Target, a DUF7344 domain-containing protein from unclassified Halobacteriales: MRRRFASLGGTDQADTPGPVHIPAGTVCELISNARRRAVIKRLSALDEEEATTLGELARRIAGKEYDIPPEQVSQNQRKSVYISLRQNHLPKLAETEIVVWDKRGGDISRARSVDAIAALIGLIEEACEGSEENEEGGP

Starting design, a 69-residue minibinder: RRRRRRRRRGELTPGDEEFLDFLFEDLSEEERRAFERAGLSREYFERRLERGAEQQELLLLYMRFLRAQ

Modelled complex:
């Protein structure tokens, strides 16, 4: 007699992200932007008590966007990312339980939903990666 | 050099320090001196923050000057 797995969480997956108390439309909006996805993934990779700064995020993201080491990113490139993170992306992310932005302390750290949202991003990117890239024509 | 260390009621937070570090730590010596000659030194930005200026306002001023270099 074999025990049938219940179909849940969409598919018969074993590592469904934990519950997220953020409306689905809001989650979709938050992860629709590449820089917000990069922030979420970076913060999910930090240790539980670890924090980063806006400047460090800007360097890493700019390096990723230009496919160069962060230390080779020009001032204009990383400051442009810094502006968009500060004006648009961090405020949006901080409105939910994804990141904590301590503006007075200068720290950006993980909040309780960051791992679940990063897992969702990973599933999406894995599914899309297998279909998009390389036959070359992708944007 | 008679630097008067004056805490005007220190609203200079660690977040303000991170912001200023990001703006100024990667400037070349030549760039740093250009900012200083224009009166846009790190100390000038510190005073503005202590008087309640927003980091976004100062960032835009900084970028305008940097781009003109």
């Amino acid at each position: 007699m074999r025990r049938r797995f219940a179909s849940l969480g969409g598919t018969d997956q074993a590592d469904t992200p934990g519950p997220v108390h953020i409306p689905a439309g809001t989650v979709c909006e938050l992860i629709s932007n590449a820089r917000r996805r990069a922030v979420i993934k970076r913060l999910s990779a930090l240790d539980e008590e670890e924090a980063t700064t806006l400047g460090e995020l800007a360097r890493r993201i700019a390096g990723k966007e230009y496919d160069i080491p962060p230390e080779q990113v020009s001032q204009n490139q990383r400051k442009s990312v810094y502006i968009s993170l500060r004006q648009n992306h961090l405020p949006k992310l901080a409105e939910t339980e994804i990141v904590v932005w301590d503006k007075r302390g200068g720290d950006i750290s993980r909040a309780r939903s960051v791992d679940a949202i990063a897992a969702l991003i990973g599933l999406i990117e894995e599914a899309c990666e297998g279909s998009e890239e390389n036959e070359e024509g992708g944007p | 050099r008679r630097r008067r260390r004056r805490r005007r009621r220190g609203e200079l937070t660690p977040g303000d320090e991170e912001f200023l570090d990001f703006l100024f730590e990667d400037l070349s010596e030549e760039e740093r001196r250009a900012f200083e000659r224009a009166g846009l030194s790190r100390e000038y930005f510190e005073r503005r923050l202590e008087r309640g200026a927003e980091q976004q306002e100062l960032l835009l001023l900084y970028m305008r000057f940097l781009r003109a270099q």

The site on the target centres on a helical stretch bearing Gln75, Arg78, Lys79, Tyr82, Ile83, Arg86 and Gln87, flanked by Thr53 and Gly55 and by a loop running from Lys103 to Gly105. The binder meets it mainly with its first and fourth helices and the loops around the first.

Every structure and binding outcome here is computed, and nothing has been measured. Each mutant is made from the working design, the best one so far, and compared with it.

## Leu66 to Met

Is Leu66 to Met expected to raise or lower affinity? It is expected to do neither, and Leu66 stays. This leucine in the binder's fourth helix only grazes target Gln75 and Lys79, and methionine finds no lasting contact, so there seems little to lose.

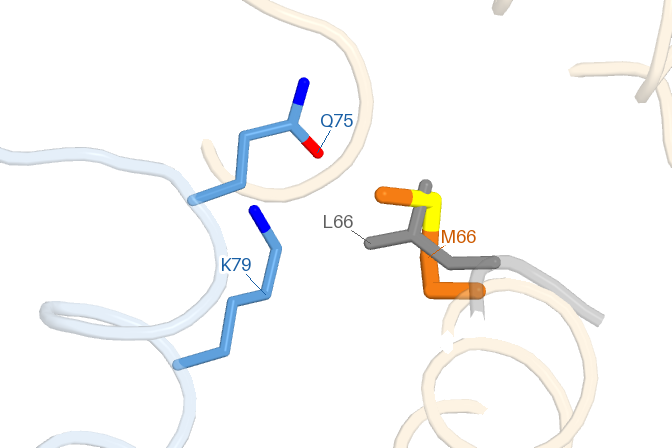
Binder Leu66 to Met near target Gln75 and Lys79, with the old side chain gray, the new one orange and target residues blue. Each close-up shows one of several predicted models, with close polar atoms joined by dashes; the discussion ignores those that don't recur across predictions.

## Glu11 to Pro and Thr13 to Gln

Is the mutant with Glu11 to Pro and Thr13 to Gln better, worse or tied? It is predicted to be better, and becomes the working design. Both positions lie in the loop before the binder's first helix. Pro11 brushes target Arg104, whereas Glu11 has no stable partner. Gln13 rests against Arg104 as threonine does, but without the hydrogen bond to its backbone. Elsewhere, binder Gln55 gains a hydrogen bond to the backbone of target Lys103. Proline may stiffen the loop, but this mutant cannot divide the credit.

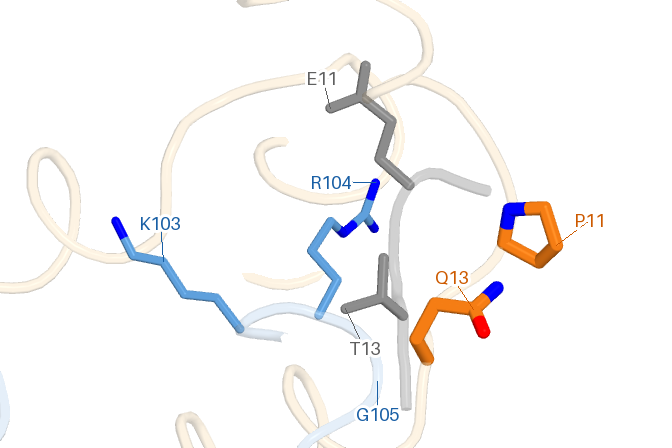
Binder Thr13 to Gln and Glu11 to Pro, with target Lys103, Arg104 and Gly105.

## Phe19 to Met

Where does Phe19 to Met stand relative to the working design? It comes out ahead in predicted binding and is carried forward. In the first helix, phenylalanine lies against target Arg86, while methionine settles on target Tyr82. Binder Glu18 also gains a hydrogen bond to that tyrosine. A flexible side chain may let both neighbours fit around the ring.

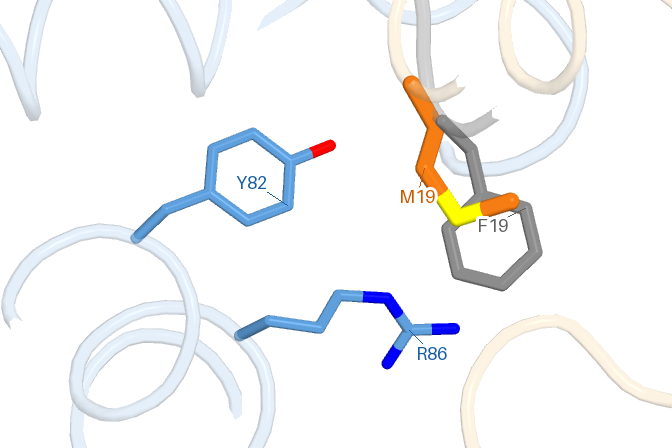
Binder Phe19 to Met, with target Tyr82 and Arg86.

## Phe22 to Trp and Ser28 to Phe

Is it true that Phe22 to Trp with Ser28 to Phe would outperform the working design? No, it is predicted to underperform and is dropped. In the first helix, tryptophan keeps phenylalanine's contacts with target Gly55, Ala58, Arg78, Lys79 and Tyr82 and adds Arg59, but binder Glu18 and Met19 lose their hold on Tyr82. In the following loop, Phe28 loses serine's faint contact with target Gln75. The larger ring at 22 may crowd its neighbours, though either substitution could be responsible.

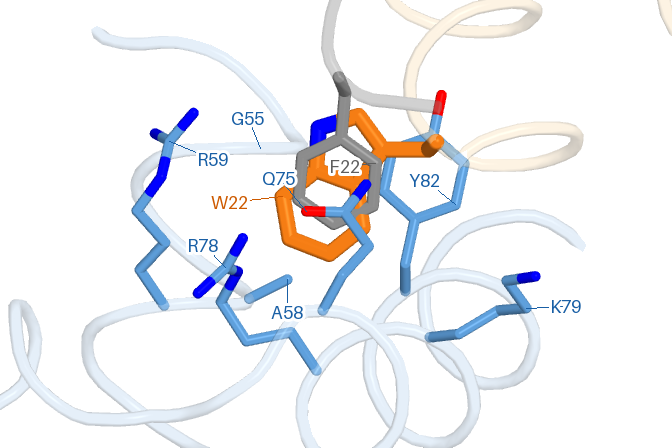
Binder Phe22 to Trp, with target residues including Arg59, Arg78, Lys79 and Tyr82.

## Pro14 to Gly and Tyr62 to Met

Does Pro14 to Gly with Tyr62 to Met improve binding? No, the prediction is a large regression, and neither is kept. At the start of the first helix, proline's packing against target Gly105 gives way to a backbone hydrogen bond between glycine and target Arg104. In the fourth helix, methionine loses tyrosine's hydrogen bond and packing with target Lys79. A looser helix start and the lost lysine contact could both contribute.

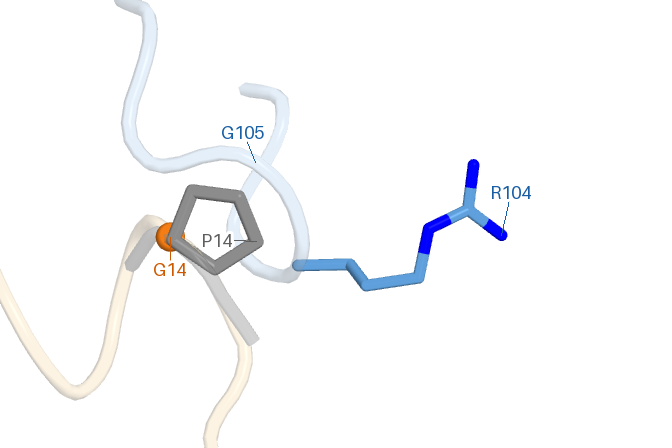
Binder Pro14 to Gly, with target Arg104 and Gly105.

## Pro14 to Leu

How does Pro14 to Leu compare with the working design? Its predicted affinity falls far short, so Pro14 stays. Leucine still touches target Gly105 and adds a backbone hydrogen bond with target Arg104, so the contacts do not explain the loss. Both leucine and glycine lack proline's ring, which suggests that a constrained backbone matters here.

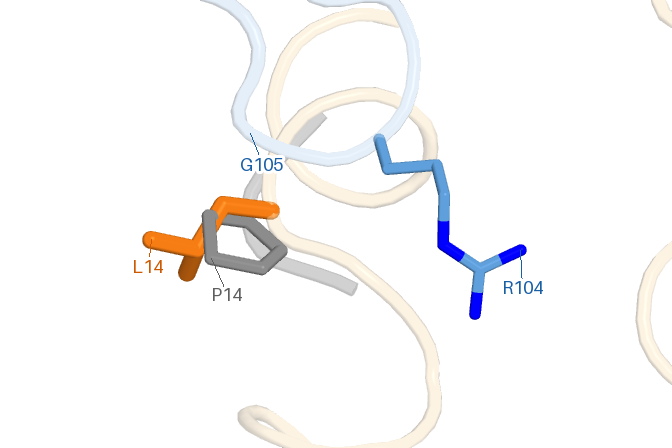
Binder Pro14 to Leu, with target Arg104 and Gly105.

## Phe22 to Ile

Is Phe22 to Ile expected to enhance or reduce affinity? It is expected to enhance it, and joins the working design. Isoleucine keeps the packing against target Arg78, Lys79 and Tyr82 but gives up Gly55 and Ala58. The binder shifts, and its Asp16 gains a salt bridge with target Arg104, while its Asp26 loses one with target Arg78. A compact hydrophobic group may suit the tyrosine ring and the hydrocarbon stems of arginine and lysine while allowing a better overall seating.

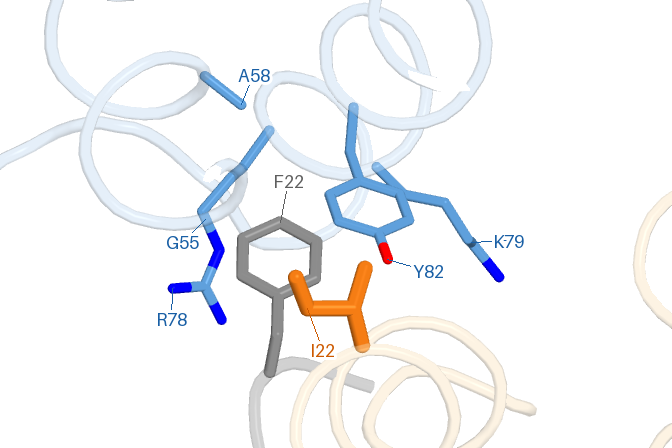
Binder Phe22 to Ile, with target Gly55, Ala58, Arg78, Lys79 and Tyr82.

## Glu18 to Thr and Glu25 to Arg

Better, worse or tied: which describes Glu18 to Thr with Glu25 to Arg? The pair is predicted to be far worse and is discarded. In the first helix, Glu18 hydrogen-bonds to target Thr53 and the backbone of Gly55, while Glu25 only skims target Gln75. The mutant cannot be placed reliably on the target, so its contacts are unknown. Threonine may be too short to make those bonds, and losing acids while adding arginine may suit this basic site poorly.

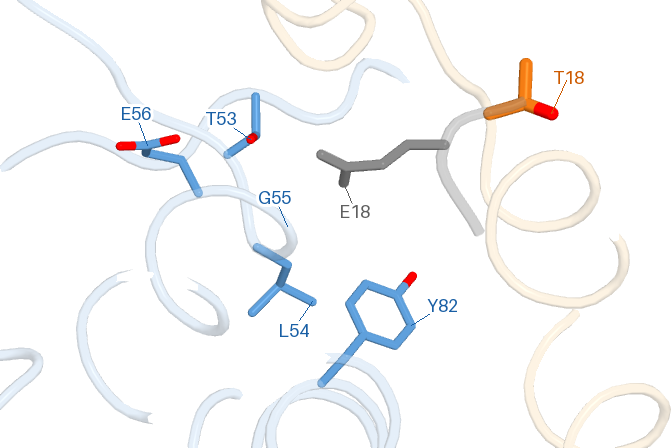
Binder Glu18 to Thr, overlaid on the earlier design's pose, with target residues including Thr53, Gly55 and Tyr82.

## Met19 to Phe and Ala53 to Val

Where does Met19 to Phe with Ala53 to Val stand? It is level with the working design in predicted binding and is not adopted. Phenylalanine keeps methionine's contact with target Tyr82 and adds Arg86, while binder loop position 53 has no regular partner either way. Methionine's earlier advantage may depend on its surroundings, unless valine masks a difference.

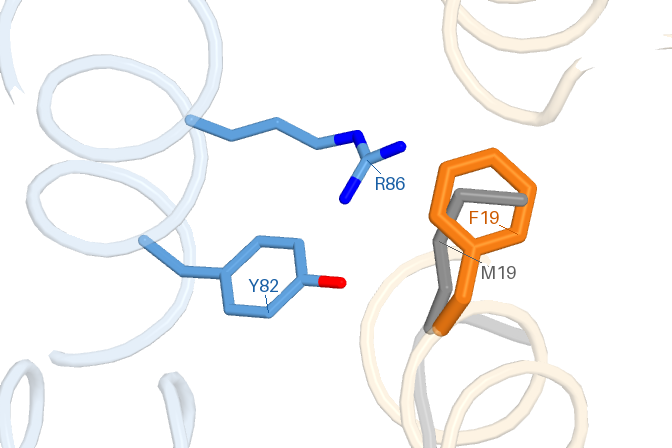
Binder Met19 to Phe, with target Tyr82 and Arg86.

## Glu25 to Ala and Tyr62 to Leu

Would Glu25 to Ala with Tyr62 to Leu outperform the working design? No, it is expected to bind less well and is set aside. Ala25 firms up glutamate's light contact with target Gln75 and adds a backbone hydrogen bond to target Lys79, but Leu62 loses tyrosine's hydrogen bond to that lysine. Both mutants lacking Tyr62 fare worse, which hints at its value, although neither isolates it.

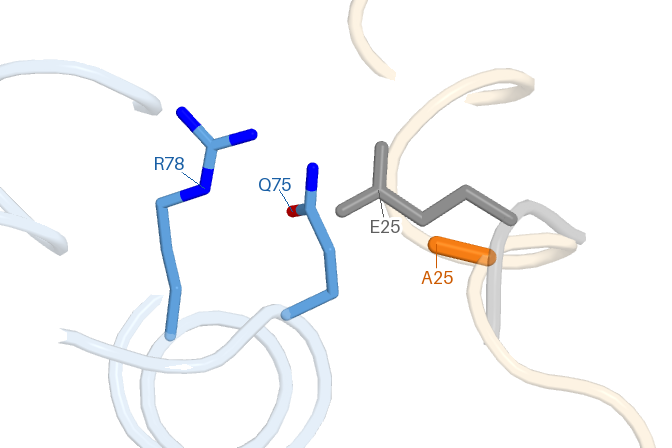
Binder Glu25 to Ala, with target Gln75 and Arg78.

## Ile22 to Glu and Gln56 to Asn

Is Ile22 to Glu with Gln56 to Asn an improvement? No, modelled binding drops sharply, and neither is kept. Glu22 forms a salt bridge with target Arg78 and touches Gly55 and Tyr82, but loses isoleucine's packing against Arg78 and Lys79. In the fourth helix, Asn56 gives up glutamine's contact with target Gln87 and scarcely reaches Arg86. Burying a charge may cost more than the salt bridge repays, though Asn56 could share the blame.

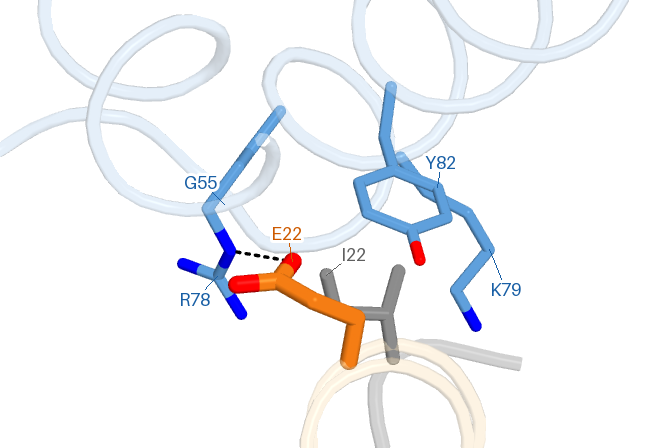
Binder Ile22 to Glu, with target Gly55, Arg78, Lys79 and Tyr82.

## Gln13 to Thr

How does Gln13 to Thr compare in affinity? It is predicted to fall short, so Gln13 stays. Threonine keeps the packing against target Arg104 and regains its hydrogen bond to that backbone, yet binder Pro14 and Asp16 lose their packing against target Gly105 and Arg104, respectively. This lone reversal supports a contribution from Gln13, perhaps through the positioning of its neighbours.

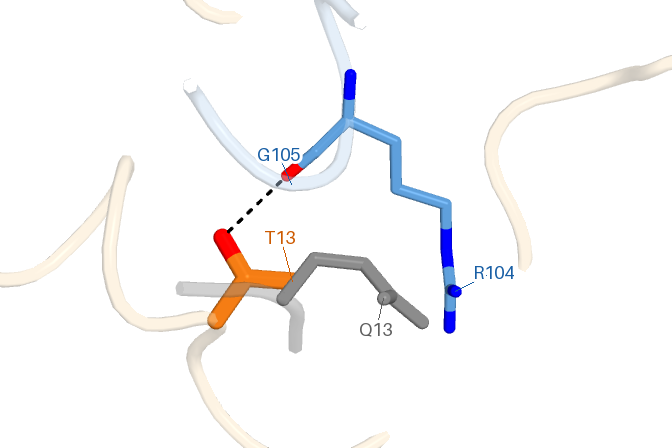
Binder Gln13 to Thr, with target Arg104 and Gly105.

## Ile22 to Asn

Should Ile22 to Asn strengthen or weaken binding? It is expected to weaken it greatly, and Ile22 stays. Asparagine hydrogen-bonds to target Arg78 and still touches Tyr82, but loses the packing against Arg78 and Lys79. Binder Met19 also moves from target Tyr82 to Arg86. Together with the glutamate mutant, this suggests that polar bonds cannot replace nonpolar packing here.

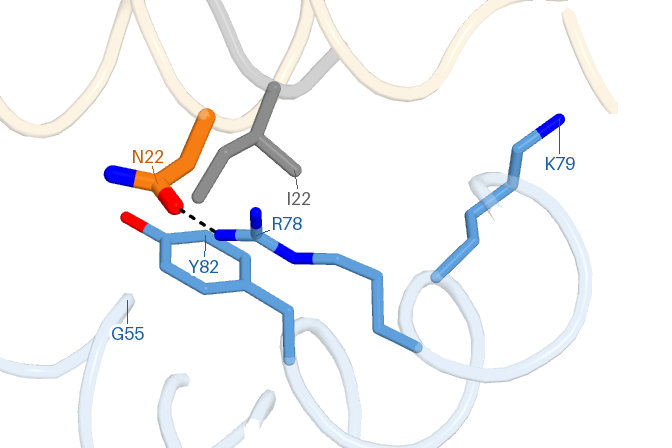
Binder Ile22 to Asn, with target Gly55, Arg78, Lys79 and Tyr82.

## Leu12 to Phe

Is Leu12 to Phe better, worse or a tie? The prediction is a tie, and Leu12 remains. Either side chain at this loop position only brushes target Arg104, so the added bulk apparently goes unused.

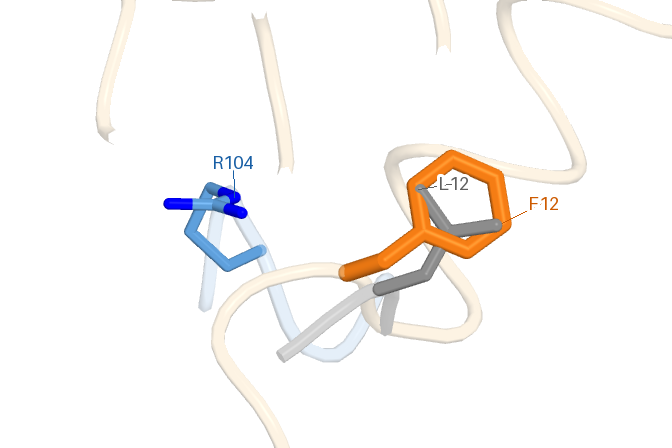
Binder Leu12 to Phe, with target Arg104.

## Gln55 to Pro

Where does Gln55 to Pro place against the working design? It is level in computed binding and is not taken up. Early in the binder's fourth helix, proline keeps glutamine's packing against target Arg104 but loses its hydrogen bonds to Arg86 and the backbone of Lys103. Those bonds may be worth little, or new packing of binder Met19 and Leu60 against target Arg86 and Gln87 may compensate.

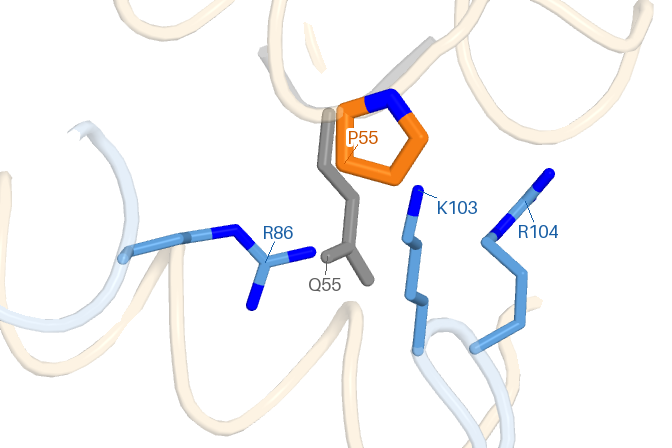
Binder Gln55 to Pro, with target Arg86, Lys103 and Arg104.

## Leu60 to Glu

Is it true that Leu60 to Glu would beat the working design? No, the two are predicted to tie, and Leu60 stays. In the fourth helix, a glancing contact with target Gln87 becomes a hydrogen bond. Competition from water may leave that bond with little net value.

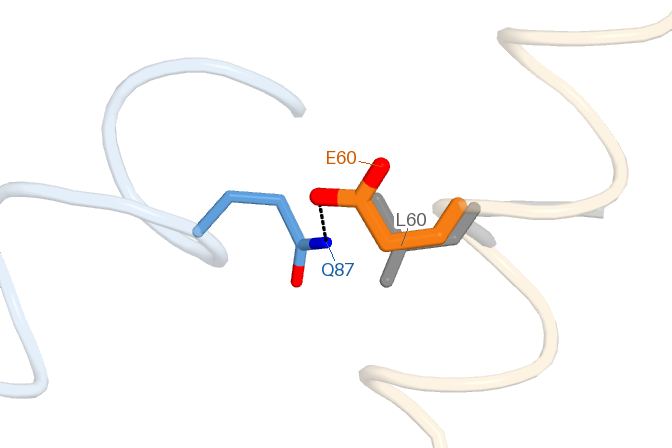
Binder Leu60 to Glu, with target Gln87.

## Glu25 to Thr

Does Glu25 to Thr improve binding? No, predicted binding is neither better nor worse, and Glu25 stays. Threonine sits more firmly against target Gln75 than glutamate does and adds a backbone hydrogen bond to target Lys79. These contacts, also seen with alanine, seem to add little overall.

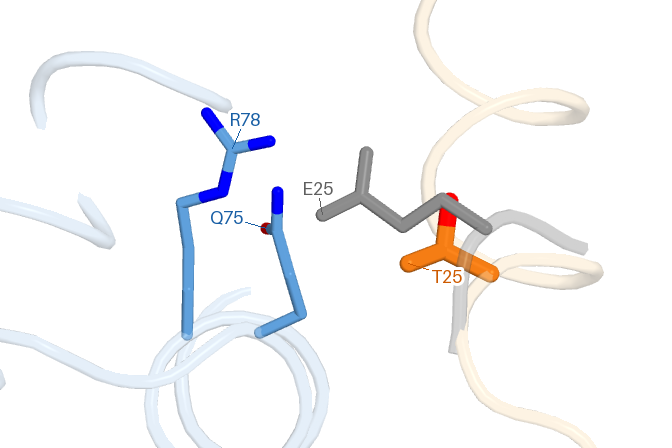
Binder Glu25 to Thr, with target Gln75 and Arg78.

## What the predictions favor

The best design carries Glu11 to Pro, Thr13 to Gln, Phe19 to Met and Phe22 to Ile. It has a confidently modelled interface and is predicted to bind far better than the starting design.

Final sequence: RRRRRRRRRGPLQPGDEEMLDILFEDLSEEERRAFERAGLSREYFERRLERGAEQQELLLLYMRFLRAQ

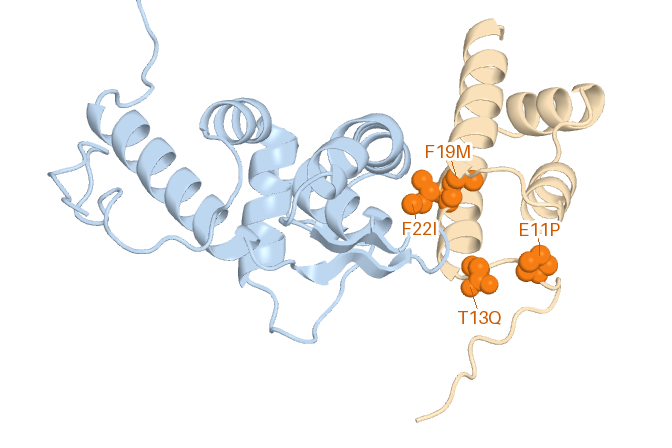
The final complex, with the target pale blue, the binder pale orange and side chains that differ from the start as orange spheres.

The predictions favor a compact hydrophobic residue at binder position 22, with isoleucine the best of those tried against target Arg78, Lys79 and Tyr82. Beside it, position 19 suits methionine, or possibly phenylalanine once Ile22 is present. At the target's Arg104 and Gly105, they favor binder Gln13 and a rigid Pro14, accompanied by a backbone hydrogen bond from Gly15.

Acidic binder residues complement this basic site, with Asp16 pairing with target Arg104 and Asp26 with target Lys79. Binder Glu18 and Tyr62 look worth keeping for their hydrogen bonds, though the evidence comes only from paired substitutions. Binder Leu59 and Met63 cover target Ile83 but are untested.

The predictions argue against polar or charged residues at binder position 22, against replacing Pro14 and, less certainly, against tryptophan at 22 or trading first-helix acids for positive charge. The single substitutions at binder positions 12, 25, 55, 60 and 66 make little predicted difference, and an extra hydrogen bond alone is no reliable sign of a better design.